The target is C-C motif chemokine 27a from Syngnathinae.

Target sequence: MDLKVTAVTLCLCALAFHSTEGGFPKCCVKTRDSVPRFKLMMVRKWHMQESSGPCDINAFVLYVAGRRKPICAHPKVRIHLKQVRRQIMQMKRRKSAEMQ

Starting minibinder sequence: SPALAIIRLYRRETERDIREVRRMEKMSRRMRRKLLRELRRLLRMLRRYRREVERLEREGEGEEEIARIQYKAFIDWSIVAIYVDDKIEQYRNN

Backbone model:
Amino acid sequence: MDLKVTAVTLCLCALAFHSTEGGFPKCCVKTRDSVPRFKLMMVRKWHMQESSGPCDINAFVLYVAGRRKPICAHPKVRIHLKQVRRQIMQMKRRKSAEMQ
Amino acid sequence: SPALAIIRLYRRETERDIREVRRMEKMSRRMRRKLLRELRRLLRMLRRYRREVERLEREGEGEEEIARIQYKAFIDWSIVAIYVDDKIEQYRNN
Repeated sequence: MDLKVTAVTLCLCALAFHSTEGGFPKCCVKTRDSVPRFKLMMVRKWHMQESSGPCDINAFVLYVAGRRKPICAHPKVRIHLKQVRRQIMQMKRRKSAEMQ
Repeated sequence: SPALAIIRLYRRETERDIREVRRMEKMSRRMRRKLLRELRRLLRMLRRYRREVERLEREGEGEEEIARIQYKAFIDWSIVAIYVDDKIEQYRNN
């Protein structure tokens, strides 16, 4: 029993049953300080919301696969997302025969 | 089933990526062909994973093997998804 496989499988199953509704909010009004790694692994798009524009706060806005509403995260989460995406690419090197 | 639902999600995301790559105006023909080839290959792998999970669930056994297939599907999909995201963004910003 590989713990990583079990943990990833359980997290992926939770995502599969999550429904999305409506559109995303025009501006984030609150942010969360952290986003679970399994959600960061499923991020497809993102952008920075700037307090200097029409919105009141800075936010790192994340669009996760299978969800319609974005996640409003603290700007520091951008670094965490980049780290996760780099780690996934390292997994590619272990599976490089299928990609190269 | 949870496993089939997540594989279905990856298929839908992959099909969406194919449509987006086909509509990219600034992407070179060579890069477009490469991305479409990889995305279509991913669809074939996802179909194979789906069939294998369906067989195991029909037999009522193989929970550990189903978990391994889900992990393989996640890795295969996420690698291609990140690559496609990076290329689309690269061409959109040029």

All structures and binding effects described here are computed rather than measured, and may be mistaken.

In the first trial, the I82L variant has a far weaker predicted hold on the target than the starting design, which serves as the template. Binder Ile82, in helix 3, lies against target Arg85 and Met89, whereas the leucine variant cannot be placed reliably. The two side chains are equal in size, so the position of the branch may matter.

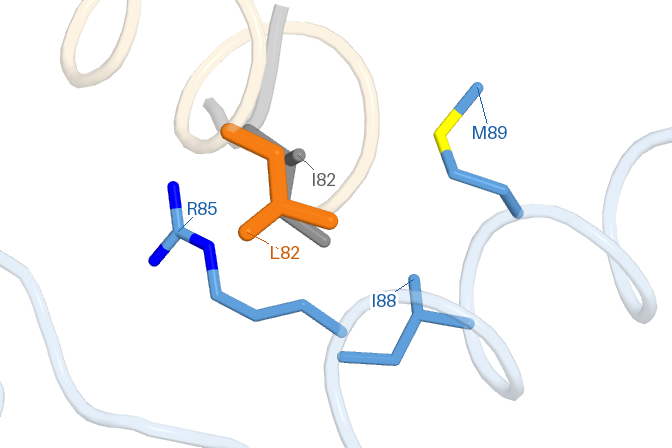
I82L is shown with the old side chain in gray, the new one in orange, and target Arg85, Ile88 and Met89 in blue. These views use one predicted model apiece and draw its polar contacts as dashes; a bond that most other predictions lack is treated as absent in the text.

The predicted effect of I6V/D76Y/I82L on binding, judged against the template, is a large reduction. No clear binding mode emerges. Binder Ile6 has no stable contact to lose, but tyrosine cannot reproduce the salt bridge from binder Asp76 to target Lys95. Since I82L is damaging alone, the cost of the other changes is unknown.

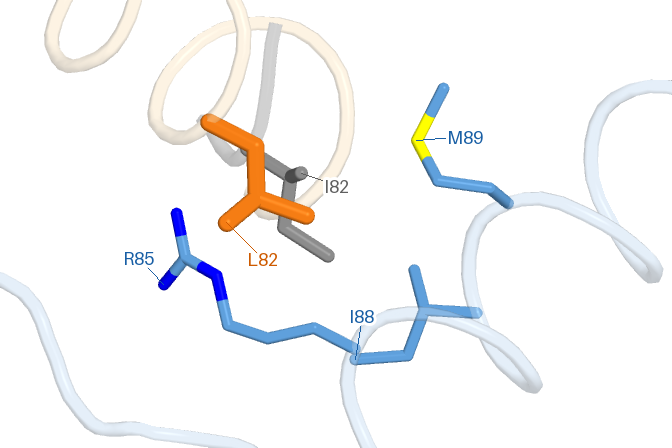
The I82L change is shown beside target Arg85, Ile88 and Met89.

Bearing R41Y/W77K/V80L, the binder is expected to bind far less strongly, and its position becomes uncertain. In the template, Trp77 rests on target Met42, Arg44 and Ala65, Val80 meets target Met99, and Arg41 has no regular partner. Replacing a broad ring with a positive charge near target Arg44 is a plausible cause, although the trial does not isolate it.

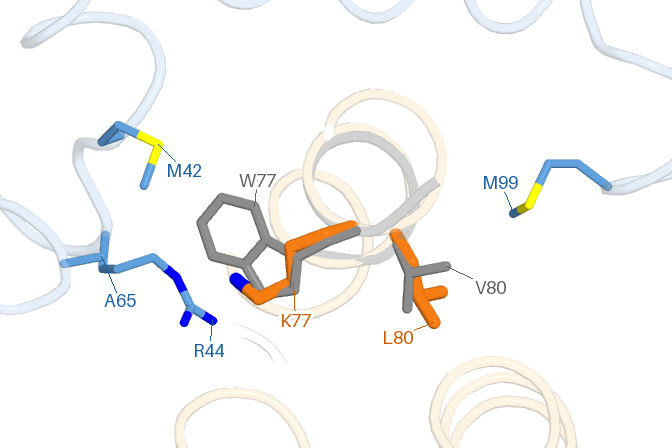
W77K/V80L is overlaid on the template's pose, with target Met42, Arg44, Ala65 and Met99.

Variant Q70E/I75M/I79Q is modelled as a severely compromised binder with no dependable placement. Binder Gln70 makes no lasting contact, while Ile75 touches target Met91 and Ile79 touches target Lys92. Exchanging both isoleucines for flexible side chains, one of them polar, may loosen this hydrophobic face of helix 3.

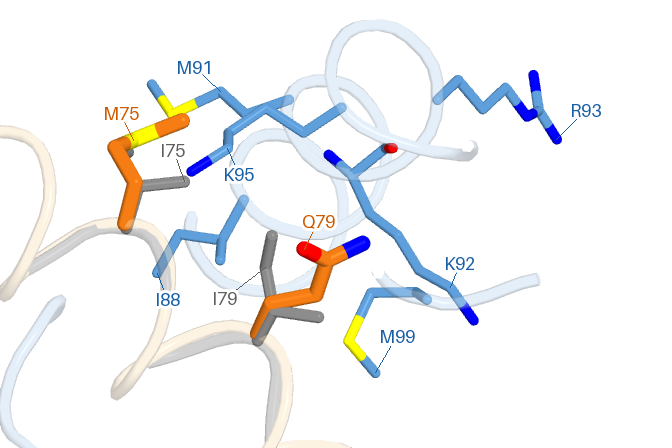
I75M/I79Q is overlaid on the template's pose, with target Ile88, Met91, Lys92, Arg93, Lys95 and Met99.

For E64M/Q70Y/D76R, computed binding is much lower, and the complex is poorly defined. Of the three binder residues, only Asp76 consistently engages the target, through its salt bridge to Lys95. Arginine would turn that attraction into repulsion, though the other changes may contribute.

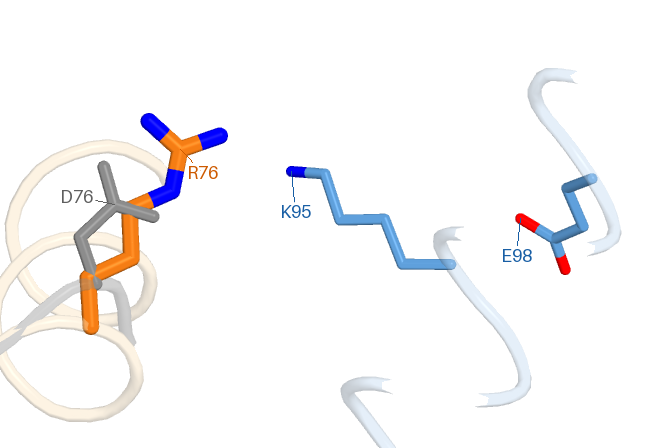
D76R is shown with target Lys95 and Glu98.

In the D76P/I79V/A81E variant, the predicted hold on the target is far weaker, with no settled pose. The template's Asp76, Ile79 and Ala81 contact target Lys95, Lys92 and Arg44, respectively. Proline removes a salt bridge and tends to break helices, while glutamate may crowd the space that alanine occupies. The three effects cannot be separated here.

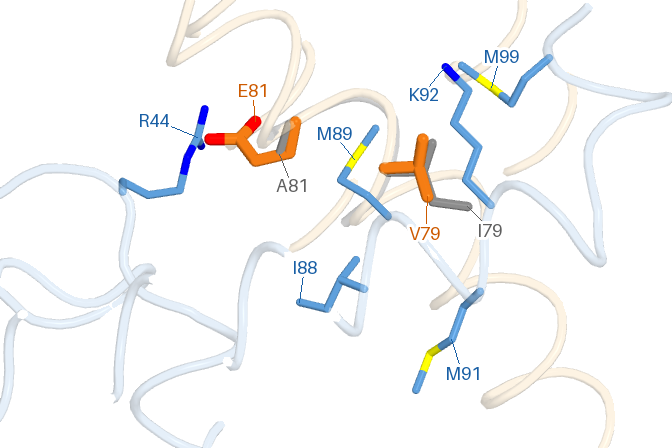
I79V/A81E is overlaid on the template's pose, with target Arg44, Ile88, Met89, Met91, Lys92 and Met99.

The computed effect of P2I is a reduction in binding. Binder Pro2, at the start of helix 1, has no persistent contact with the target, yet the variant's placement is unreliable. The contacts do not explain this result.

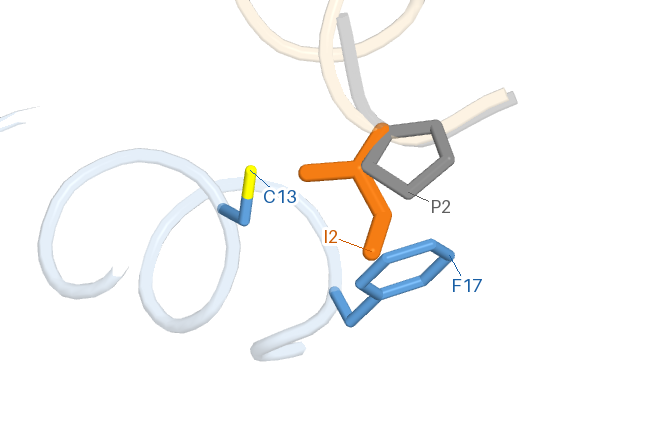
P2I is overlaid on the template's pose, with target Cys13 and Phe17.

Bearing S78A, the binder is predicted to bind much more strongly, and this variant becomes the template. Binder Ser78 sits against target Ile88, which alanine only grazes, so added contact does not account for the gain. Alanine may instead stabilize helix 3 and avoid the cost of burying a hydroxyl group beside a hydrophobic side chain.

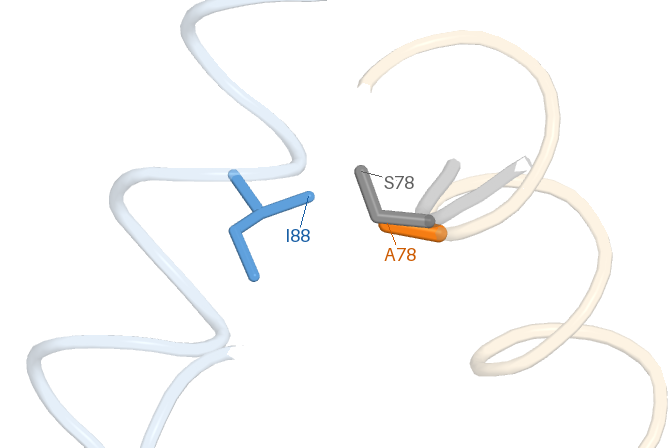
S78A is shown beside target Ile88.

Variant I79E behaves in the prediction as a greatly compromised binder and adopts no clear pose. In the new template, Ile79 nestles among target Ile88, Met89 and Lys92. Glutamate could in principle pair with the lysine, but this patch appears to call for nonpolar contact, including along the lysine's hydrocarbon stem.

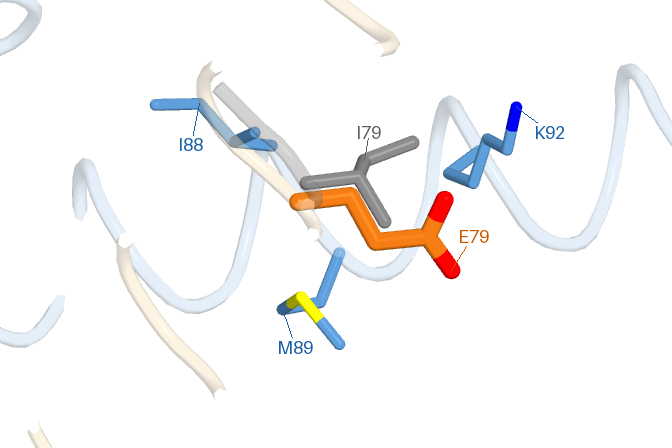
I79E is shown with target Ile88, Met89 and Lys92.

For E13V, predicted binding is far lower. Binder Glu13, in helix 1, forms a salt bridge with target Arg44 and touches target Ala65, whereas the valine variant has no well-defined position. A short, uncharged side chain cannot keep the bridge, which probably explains the loss.

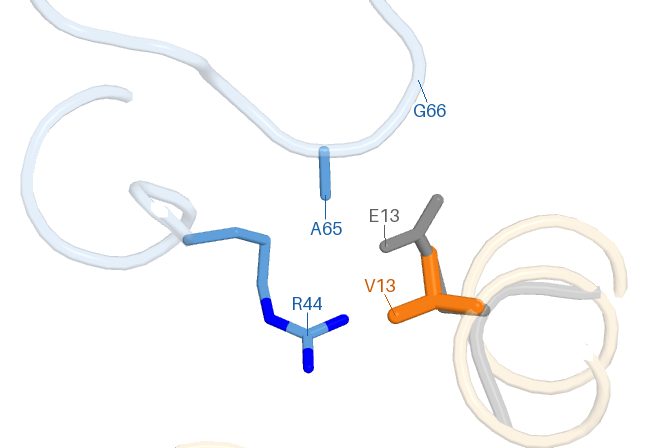
E13V is overlaid on the template's pose, with target Arg44, Ala65 and Gly66.

In the I79V variant, the binder's modelled hold is stronger, and the change joins S78A in the template. Valine keeps the contacts with target Met89 and Lys92 but gives up that with Ile88. Nearby, binder Lys72 now reaches target Lys95, and binder Ile75 reaches target Lys92 and Lys95. A smaller side chain that is still nonpolar may let helix 3 settle more closely.

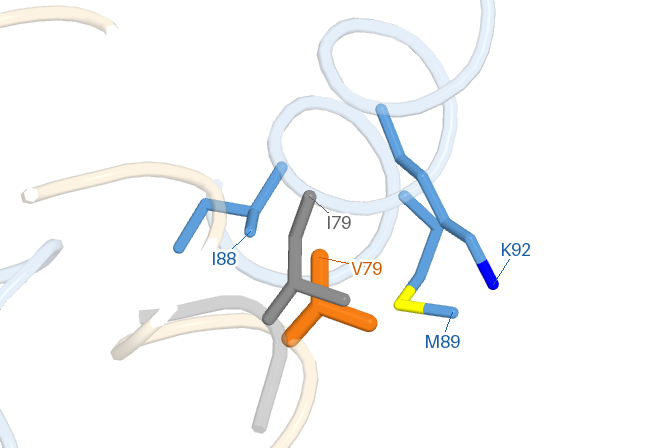
I79V is shown with target Ile88, Met89 and Lys92.

The expected effect of W77L, judged against this template, is a large reduction in binding. Binder Trp77 spans target Met42, Arg44 and Ala65, and with leucine no reliable complex is obtained. Hydrophobicity alone seems insufficient here, suggesting a need for the broad, flat indole ring.

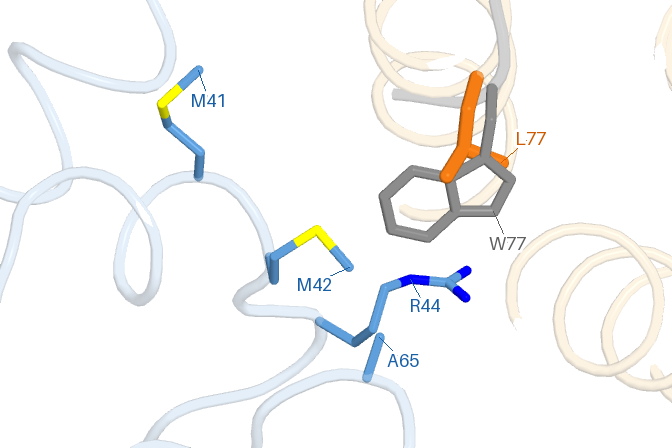
W77L is overlaid on the template's pose, with target Met41, Met42, Arg44 and Ala65.

Bearing I6Y/R41Y/I82V, the binder is predicted to bind more strongly, and all three changes enter the template. Binder Tyr6 only brushes target Met42, as isoleucine does, and binder position 41 still lacks a stable partner. Val82 retains target Arg85 and Ile88 and adds Met89. Unlike leucine, valine preserves isoleucine's branch next to the backbone, which may suit this site.

Elsewhere, binder Glu38 gains a salt bridge to target Lys92, and binder Phe74 and Tyr83 gain contacts with target Phe38 and Met89, respectively. Binder Tyr10, Tyr71 and Lys72 lose their respective contacts with target Met42, Met91 and Lys95. No single change can be credited with the improvement.

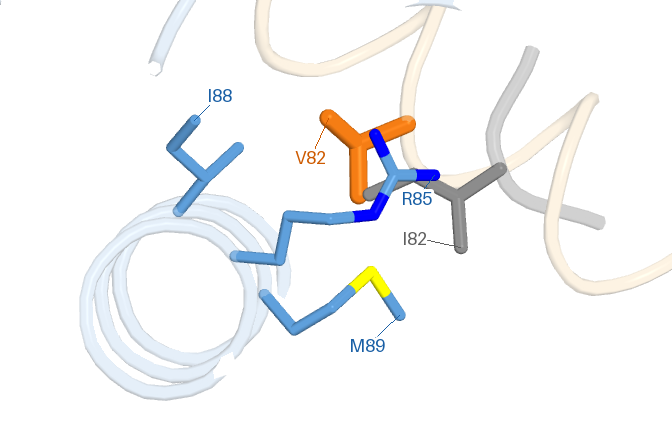
I82V is shown with target Arg85, Ile88 and Met89.

Variant F74L/A81L/D86G is modelled as a compromised binder. Its Leu74 keeps target Phe38 and Met41 but loses Met42, its Leu81 presses on target Arg44 where alanine hardly reaches, and its Gly86 gives up a marginal contact with target Met89. Binder Tyr6 and Ile75 gain contacts with target Met42 and Met41, respectively. However, binder Tyr83 parts from target Met89, binder Asp85 loses its salt bridge to target Arg85, and binder Arg16 approaches the like-charged target Arg44. Poorer charge pairing and a helix-weakening glycine may both contribute.

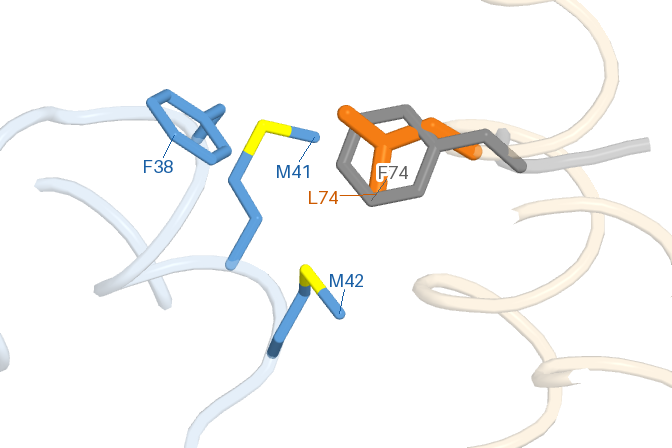
F74L is shown with target Phe38, Met41 and Met42.

For Y6W, computed binding is about steady, so the template keeps Tyr6. Tryptophan makes fuller contact with target Met42 than tyrosine does, but binder Leu9 loses touch with target Ala65. The gain and loss may offset each other.

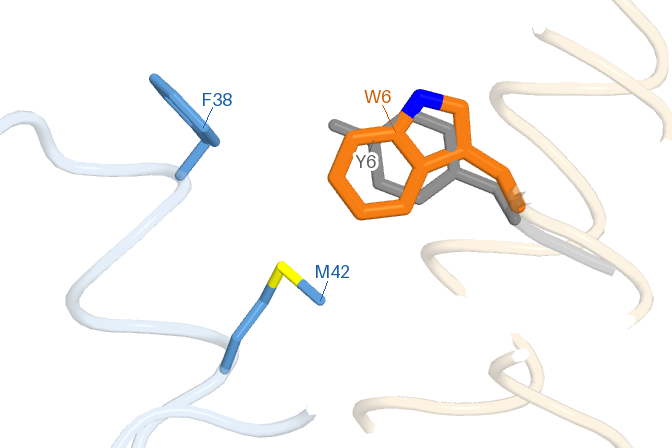
Y6W is shown with target Phe38 and Met42.

In the D17F variant, the predicted hold on the target is much weaker. Binder Asp17, in helix 1, forms a salt bridge with target Arg44, and the phenylalanine variant cannot be positioned with confidence. As at binder position 13, removing an acidic partner of this arginine appears costly, and the ring's bulk may add to the penalty.

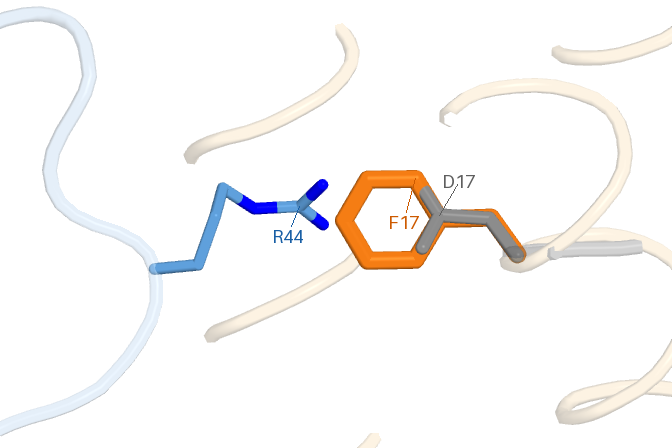
D17F is overlaid on the template's pose, with target Arg44.

The predicted effect of F74M is roughly neutral, and the template is retained. Binder Phe74 contacts target Phe38, Met41 and Met42, whereas methionine keeps only Met41. Binder Tyr6 now lies against target Met42, which may compensate.

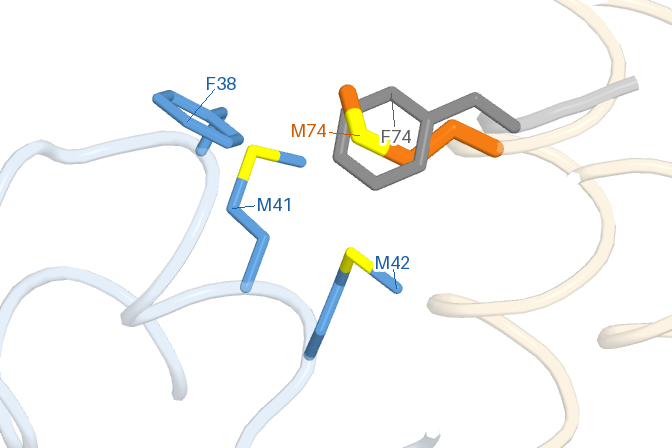
F74M is shown with target Phe38, Met41 and Met42.

The best design overall carries I6Y/R41Y/S78A/I79V/I82V. It is predicted to bind far better than the starting design, and its interface is modelled with confidence.

Final sequence: SPALAYIRLYRRETERDIREVRRMEKMSRRMRRKLLRELRYLLRMLRRYRREVERLEREGEGEEEIARIQYKAFIDWAVVAVYVDDKIEQYRNN

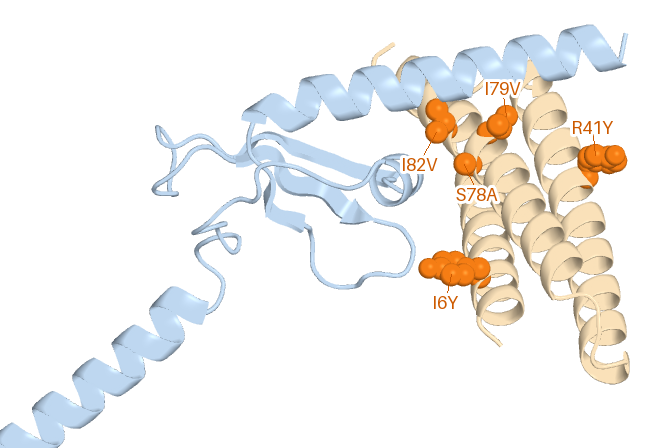
The final complex is shown with the target in pale blue, the binder in pale orange, and side chains that differ from the start as orange spheres.

Against this target, the predictions favor a binder that combines a nonpolar helical face with acidic partners for the target's basic residues. Binder Glu13, Asp17 and Asp85 converge on target Arg44, and single changes support the importance of the first two. Binder Asp85 also pairs with target Arg85, binder Glu38 with target Lys92, and binder Asp76 with target Lys95, although no trial isolates these bridges.

On binder helix 3, the predictions favor tryptophan at position 77, covering target Met42, Arg44 and Ala65, and either phenylalanine or methionine at 74, beside target Met41. Facing the target helix from Arg85 to Lys92, they favor compact nonpolar side chains: alanine at 78, valine at 79, and a β-branched valine or isoleucine at 82. Binder Tyr83 extends this face over target Met89 and Lys92, while binder Leu9, in helix 1, covers target Ala65 and Gly66.

The predictions argue against hydrophobic replacements for the binder's acids at 13 and 17, leucine at 77 or 82, serine at 78, glutamate at 79 and, for unclear reasons, isoleucine at 2. Proline or glycine within helix 3, and new positive charges facing the target's basic residues, also appear unfavorable, though that evidence comes only from combined changes.